Shaping a nanobody against a hydrogenase maturation protease

The starting design is a nanobody modelled with its three binding loops, the CDRs, and part of its framework against a largely helical patch of its target, a hydrogenase maturation protease from unclassified Candidatus Margulisiibacteriota.

Target sequence: MKNNILIIGLGNDIICDDRIGLDLAATIADELSIPLAASQAVNLGLLSDLDGFDTIIIIDSIMTGSNSIGALTKLSLSDLTTVTGNYSTHQISFLDLINAGKAMGFSMPTSIIIYAIEILDNKTITEKMTTELQDKYPYILKEIKDDINHSFGSN

Starting nanobody: QVQLVESGGGLVQAGGSLRLSCAASGSTFSNYIYGWYRQAPGKERELVAAIEDIEGGTYYADSVKGRFTISRDNAKNTVYLQMNSLKPEDTAVYYCAALVMETVELYWGQGTQVTVSS

A model of the two together, with the target as the first chain:
């Protein structure tokens, strides 16, 4: 059984490792036949993309400095309603966007899953990931796909 | 504390145009989302268009895409709704609204009547 799922890739494809969310989201959406949205920013335009979906899967990067490069953290919306843990600017802004959407009368999704990937460099202006992250990319991709299939694989 | 005053409503024939204005006062333009809502007789109020502050994008309901345009003039603290190719089904009271992002507080104007005759 298919859920009404949207995958959102967040990042910037000219800022080194910050592109990974965009790249992973595009590949996963294509391979799993799931609708895709992509954005550099969390803004009002995303509310239009979210409207009408039950489940949102967000793929984003984080830079905690505490995890190995490529490490995957899975978060839910409830994890973001507490002021605990390390969250990227995108993740905090997304919570604000959801709250704004509810106040404005949008039909917001009820299930939000965030896959956050530990990255090395989000400052260098380049279209290439760091070599360390690029080498791990296939494994990260497989890990996320397997988790999505496990979580939502009841076609 | 935000105060919103709409103007520009009126009677127009189908196919015509109107521009609504919403003057905002009482606080600075910062971290706000401004919206235009409408409520037709016997119907629920619906969001028609919205605009984020300088950093954000816009939203349009499917029923008005391509016909309505929302915009801001920061120097005048004013939000506009340009309504083109008006249809009788656009007849409603139009309300300006402002959402304060940090507090999730929503402020409303008093509304302006738009009537589109066939």
């Amino acid at each position: 059984m298919k859920n009404n799922i949207l995958i959102i890739g967040l990042g910037n494809d000219i800022i080194c490792d910050d592109r990974i969310g965009l790249d992973l989201a595009a590949t996963i959406a294509d391979e799993l036949s799931i609708p895709l949205a992509a954005s550099q920013a969390v803004n009002l335009g995303l509310l239009s993309d979210l409207d009408g979906f039950d489940t949102i899967i967000i793929i984003d990067s984080i830079m905690t400095g505490s995890n190995s490069i490529g490490a995957l953290t899975k978060l839910s919306l409830s994890d973001l309603t507490t002021v605990t843990g390390n969250y990227s600017t995108h993740q905090i802004s997304f919570l604000d966007l959801i709250n704004a959407g509810k106040a404005m009368g949008f039909s917001m999704p009820t299930s939000i899953i965030i896959y956050a990937i530990e990255i090395l460099d989000n400052k260098t202006i380049t279209e290439k990931m760091t070599t360390e992250l690029q080498d791990k990319y296939p494994y990260i991709l497989k890990e996320i796909k397997d988790d999505i299939n496990h979580s939502f694989g009841s076609n | 504390q935000v105060q919103l005053v709409e103007s520009g409503g009126g009677l127009v024939q189908a196919g015509g145009s109107l521009r609504l204005s919403c003057a905002a006062s009482g606080s600075t333009f910062s971290n706000y989302i401004y919206g235009w809502y409408r409520q037709a007789p016997g119907k629920e109020r619906e969001l028609v268009a919205a605009i984020e502050d300088i950093e954000g994008g816009t939203y349009y309901a499917d029923s008005v895409k391509g016909r309505f345009t929302i915009s801001r003039d920061n120097a005048k603290n004013t939000v506009y709704l340009q309504m083109n190719s008006l249809k009788p089904e656009d007849t409603a009271v139009y309300y300006c609204a402002a959402l304060v992002m940090e507090t999730v507080e929503l402020y409303w104007g008093q509304g302006t009547q738009v009537t589109v005759s066939s």

Residues are numbered sequentially along each chain, not by an antibody scheme. Every structure and ranking here is a computer prediction, and none comes from the bench.

Much of the patch is nonpolar. The binder's I33, in CDR1, rests against target L44 and M104. From the binder's framework, L47 meets target M104 and F106, and Y37 hydrogen-bonds to the M104 backbone. In CDR2, E52 lies against target N43 and L44 and hydrogen-bonds to the L44 backbone, while Y59 covers target S48 and F106. CDR3 places L99 on target A100, A103 and M104, and M101 on target D96 and A100.

Problem: What happens when I51→D puts an acidic side chain into the binder's CDR2?

Solution: The candidate ranks about level with the starting design, which remains the running best. Isoleucine and aspartate both only graze target L44, which may be why so sharp a change in chemistry matters so little.

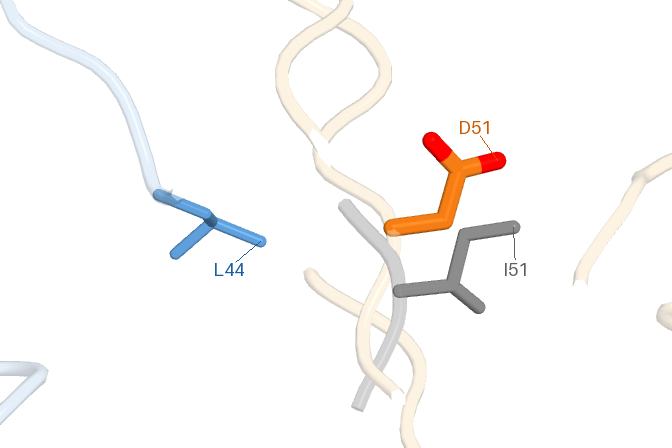
I51→D near target L44, with the old side chain in gray, the new one in orange and the target in blue. Here and below, any dashes link polar atoms that lie close in one sampled model; a bond that most other predictions lack is treated as absent in the text.

Problem: How does the binder fare with A50→L, a larger nonpolar residue in CDR2?

Solution: It ranks worse. Alanine lightly brushes target L44 and M104, and with leucine the binder can no longer be placed reliably. There may be too little room for the extra bulk, even beside nonpolar neighbors.

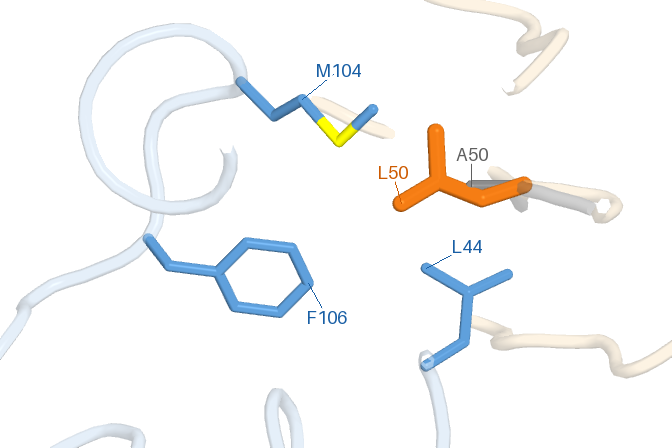
A50→L with target L44, M104 and F106.

Problem: What does I33→M do by trading a branched CDR1 side chain for a flexible one?

Solution: This candidate ranks worse and is dropped. Isoleucine bridges target L44 and M104, whereas the methionine version has no dependable docked position. Both residues are hydrophobic, so shape probably matters here as well as greasiness.

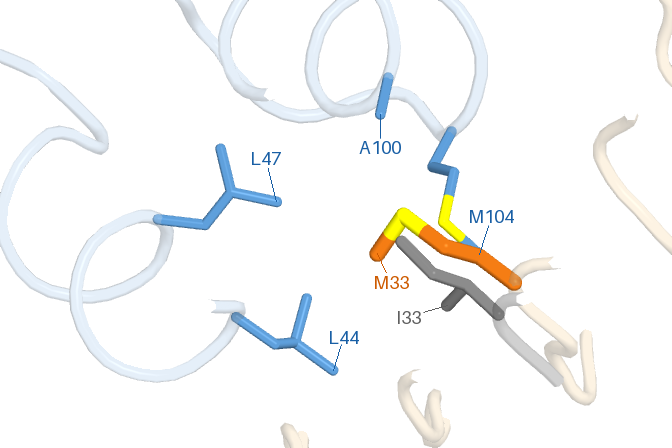
I33→M among target L44, L47, A100 and M104.

Problem: Where does N31→H, also in CDR1, leave the design?

Solution: It ranks better, and H31 joins the running best. Neither asparagine nor histidine keeps a consistent contact with the target, and elsewhere binder L99 stops resting on target A103. The contacts do not explain the gain.

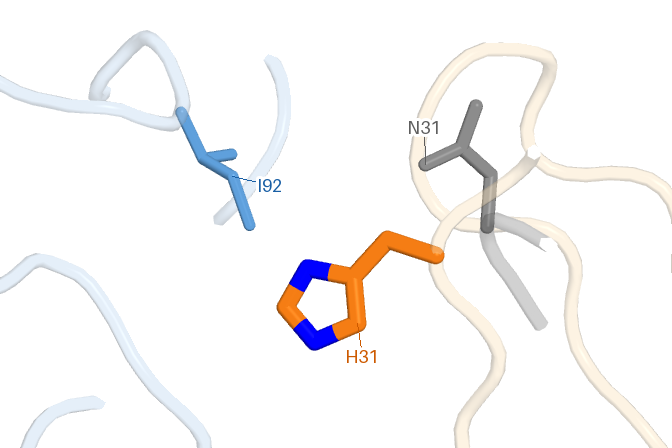
N31→H shown with target I92.

Problem: What comes of G57→R, which gives a CDR2 glycine position a long, positive side chain?

Solution: The result ranks worse. Glycine just reaches target L44, and arginine merely skims N43, L44 and G45. Binder A50 settles onto target L44, but binder E52 loses target N43. Arginine seems to disturb its neighbors without finding a firm hold of its own.

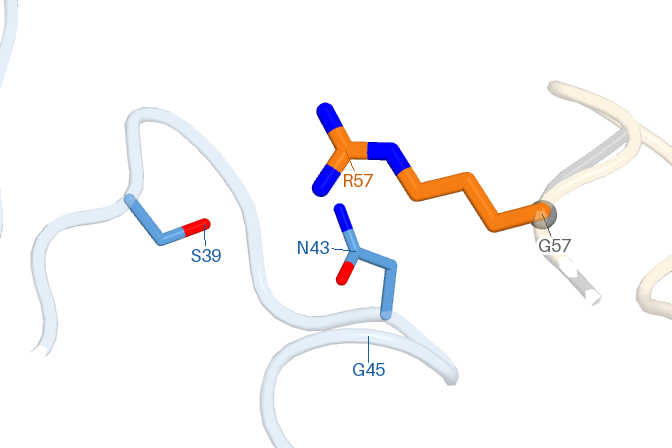
G57→R with target S39, N43 and G45.

Problem: How does L106→T, a smaller and more polar residue in CDR3, compare?

Solution: The ranking hardly moves, and leucine stays. Its faint contact with target A103 disappears with threonine. Binder Y37 also loses its hydrogen bond to the target's M104 backbone, and binder L99 its packing against M104, which suggests that neither interaction is indispensable.

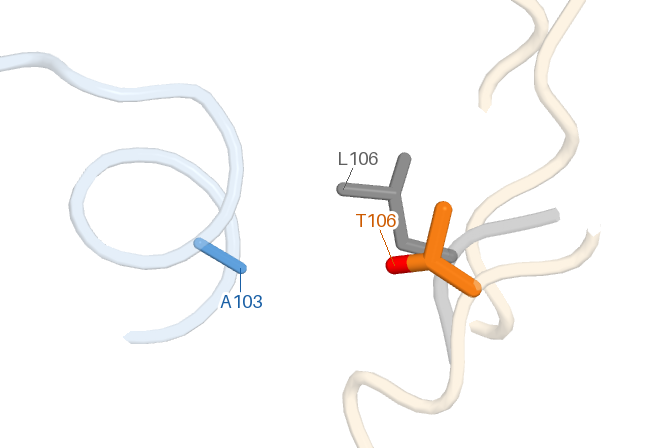
L106→T shown with target A103.

Problem: What follows when L99→G removes a CDR3 side chain altogether?

Solution: The candidate ranks far worse. In the running best, leucine lies on target A100 and M104; with glycine, no trustworthy pose emerges. Losing that nonpolar cover is a likely cause, and glycine may also loosen the loop.

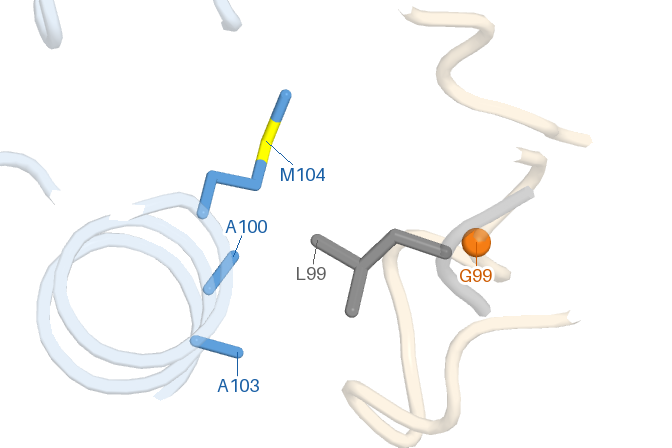
L99→G with target A100, A103 and M104.

Problem: What is the effect of G57→S, which adds a small hydroxyl side chain to CDR2?

Solution: This one ranks better, so the running best now carries H31 and S57. Where glycine only grazes target L44, serine hydrogen-bonds to its backbone and sits against target N43. Binder E52 gives up those same interactions, while binder L47 gains packing on target M104 and binder L99 recovers target A103. A short polar residue may satisfy this stretch of backbone in a way that lets the nonpolar contacts seat better.

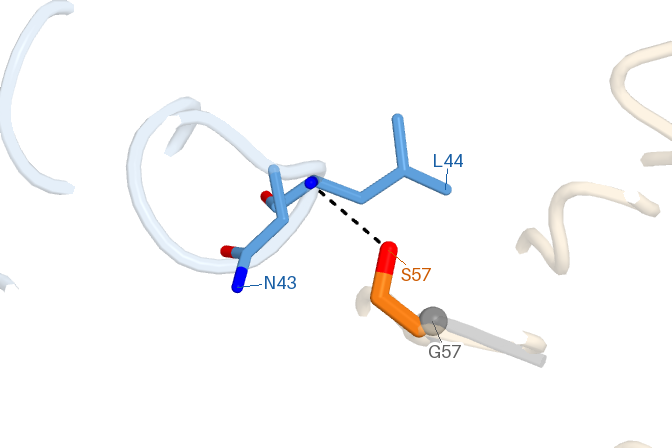
G57→S with target N43 and L44, the old binder laid onto the new pose.

Problem: How does the design respond to L106→P, a proline in CDR3?

Solution: It ranks far worse. The light touch on target A103 goes, and binder E55 picks up target H90. Threonine at this position also loses A103 without a penalty, so the likelier culprit is proline's ring, which restricts the backbone and removes its hydrogen-bond donor.

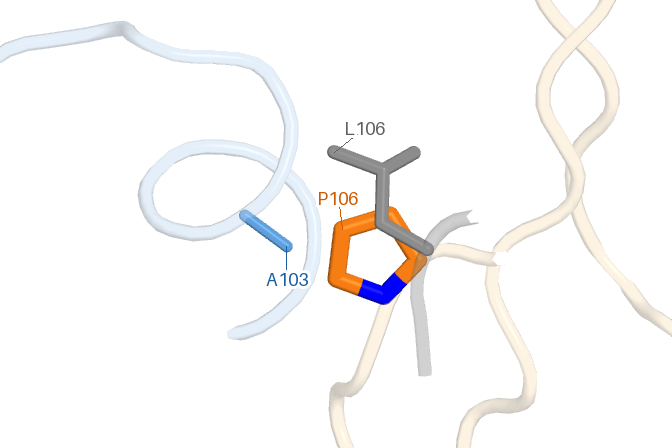
L106→P shown with target A103.

Problem: Does I33→L, which rearranges the same atoms in CDR1, change the ranking?

Solution: Yes, the candidate ranks far worse. Isoleucine's fit against target L44 and M104 gives way to an uncertain placement of the whole binder. Leucine, like methionine, lacks a branch at the beta carbon, the one next to the backbone, and that branch may be what this spot needs.

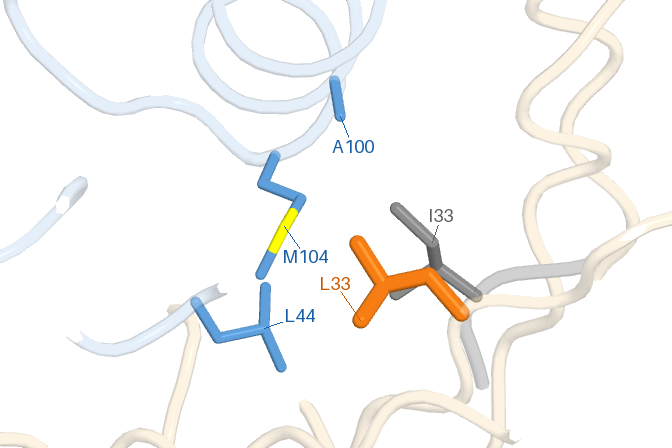
I33→L with target L44, A100 and M104.

Problem: What happens when Y59→R exchanges an aromatic ring in CDR2 for a positive charge?

Solution: The substitution ranks far worse. Tyrosine leans on target F106 in the running best, and the arginine version finds no convincing pose. A flat ring plausibly suits that phenylalanine better than a flexible, charged chain does.

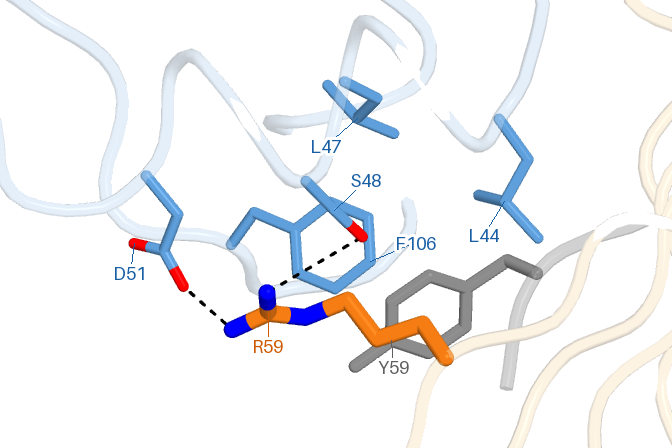
Y59→R with target L44, L47, S48, D51 and F106.

Problem: Where does L99→V, a shorter nonpolar residue in CDR3, land?

Solution: It ranks worse than the running best. Leucine spans target A100, A103 and M104, but valine keeps only A100. Binder M101 gains contact with target D96, which apparently does not make up for the shorter reach.

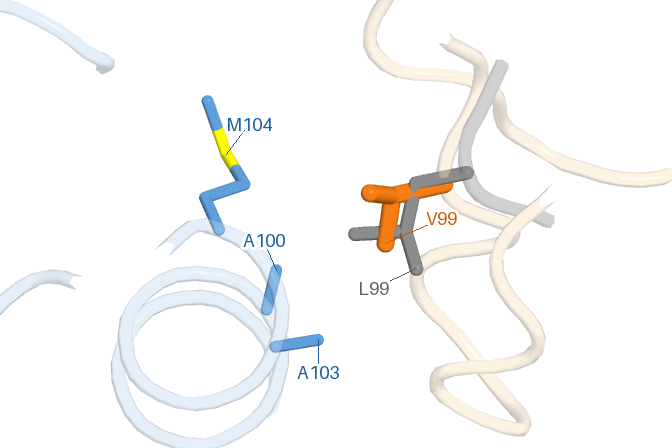
L99→V with target A100, A103 and M104.

Problem: What difference does the extra methyl group of S57→T make in CDR2?

Solution: Threonine ranks worse. Although it keeps a hydroxyl, it loses serine's hydrogen bond to the target's L44 backbone and the packing on N43, and only brushes L44 and G45. Binder L47 also comes off target M104, and binder L99 off target A103. The methyl may prevent the close approach that serine manages.

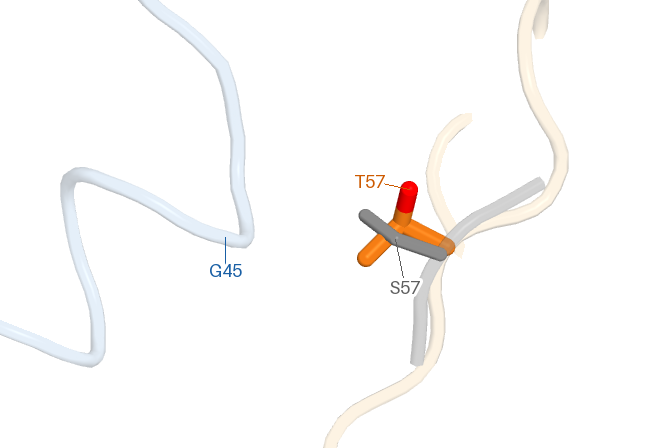
S57→T with target G45, the old binder laid onto the new pose.

Problem: What does trimming a CDR2 side chain with I51→V do?

Solution: The candidate ranks essentially the same and is not carried forward. Valine, like isoleucine, makes only glancing contact with target L44. Together with the aspartate result, this suggests the side chain contributes little to the modelled interface.

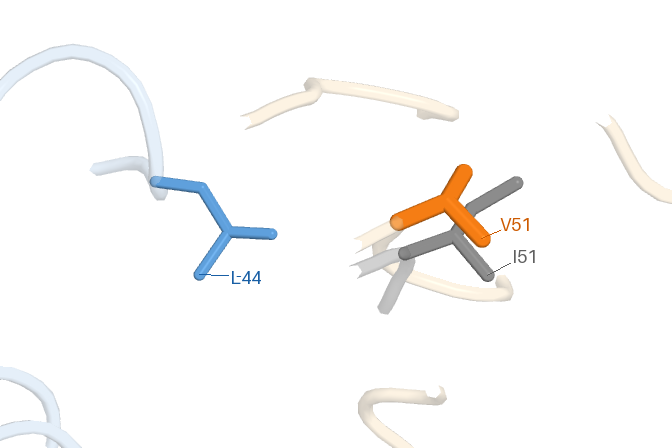
I51→V near target L44.

Problem: How does the same trim play out in CDR1, with I33→V?

Solution: The ranking is about unchanged, so isoleucine is kept. Valine preserves the packing on target L44 and M104, and binder M101 gains target D96. Valine shares isoleucine's beta branch, which supports the idea that this shape separates them from leucine and methionine.

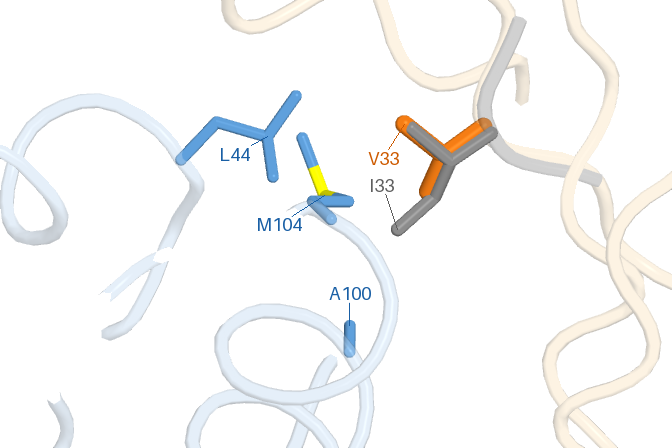
I33→V with target L44, A100 and M104.

Problem: What results from L99→W, a large aromatic residue in CDR3?

Solution: The design ranks worse. Tryptophan keeps target A100 and A103 and reaches the target's N99, but leaves M104. Binder I54 gains target Q91 and I92, while binder V104 loses target N99. With glycine and valine also behind, leucine looks like the best size match among those tried.

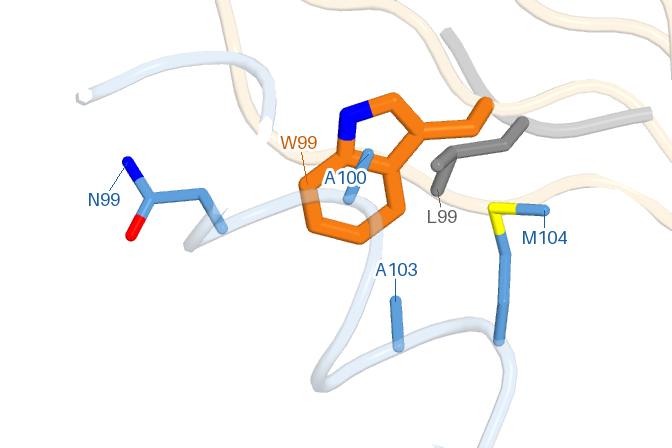
L99→W with target N99, A100, A103 and M104.

Problem: How does S57→K, a long chain ending in an amine, do in CDR2?

Solution: Lysine ranks worse than serine. It still lies against target N43, but the hydrogen bond to the target's L44 backbone passes back to binder E52, and binder L99 loses target A103. Of the residues tried here only serine makes that bond, which may explain its lead.

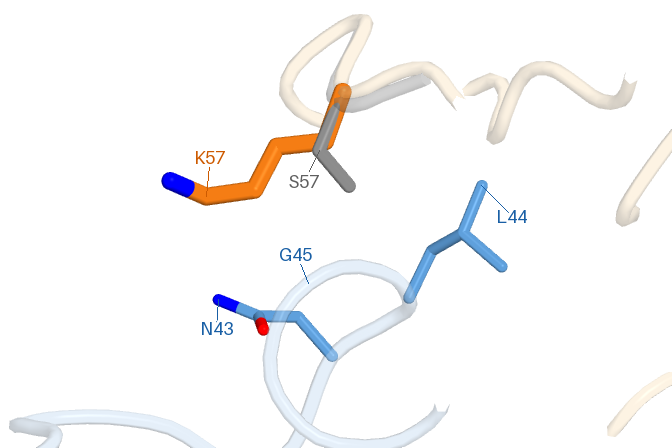
S57→K with target N43, L44 and G45.

Problem: What happens when G35→M puts a long nonpolar side chain in place of a CDR1 glycine?

Solution: The candidate ranks better and becomes the running best. Glycine has no lasting contact with the target, whereas methionine nestles against target M104. Binder L99 loses its own M104 contact, and binder V104 loses target N99. The flexible side chain probably fills space beside M104 that glycine leaves empty.

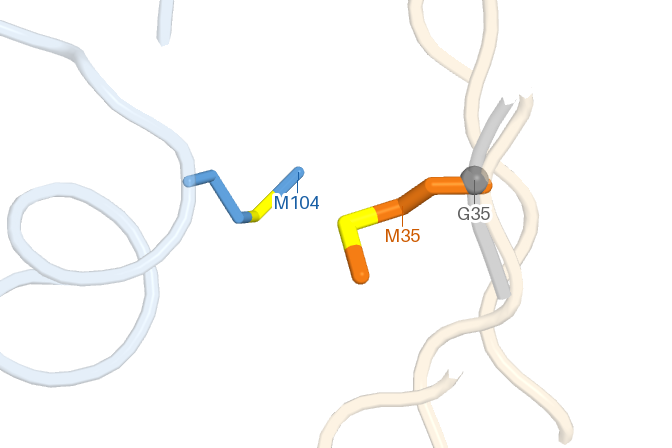
G35→M beside target M104.

The best design overall combines N31→H, G57→S and G35→M. It ranks far better than the start, and its interface is predicted with moderate confidence.

Final nanobody: QVQLVESGGGLVQAGGSLRLSCAASGSTFSHYIYMWYRQAPGKERELVAAIEDIEGSTYYADSVKGRFTISRDNAKNTVYLQMNSLKPEDTAVYYCAALVMETVELYWGQGTQVTVSS

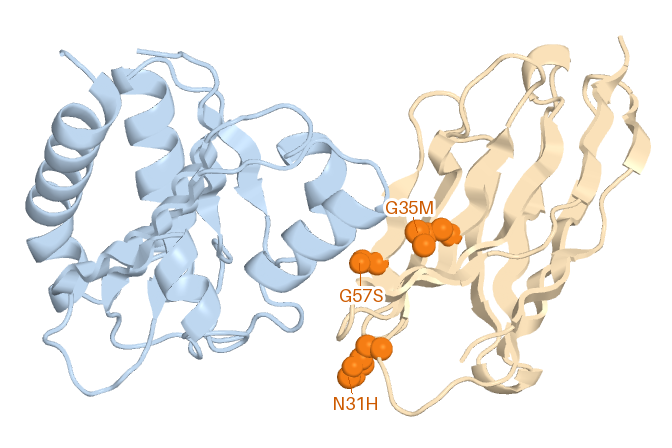
The whole final complex, with the target in pale blue, the binder in pale orange and the side chains that differ from the start as orange spheres.

The predictions favor a binder that surrounds target M104, L44 and F106 with well-fitted nonpolar side chains. On the binder, that means beta-branched isoleucine or valine at 33, methionine at 35, tyrosine at 59 against target F106, and leucine at 99 over target A100 and A103. The framework's Y37 and L47 also meet this patch, and CDR2's E52, I54 and E55 reach the target loop holding Q91 and I92, though no candidate varies those positions.

Beside target N43 and L44, the favored residue is serine at binder position 57, small and able to hydrogen-bond to the backbone. Histidine is preferred to asparagine at 31 for no visible reason, and position 51 tolerates both alternatives tried. The binder choices the predictions advise against are leucine at 50, leucine or methionine at 33, threonine or long positive chains at 57, arginine at 59, shrinking or greatly enlarging L99, and proline at 106.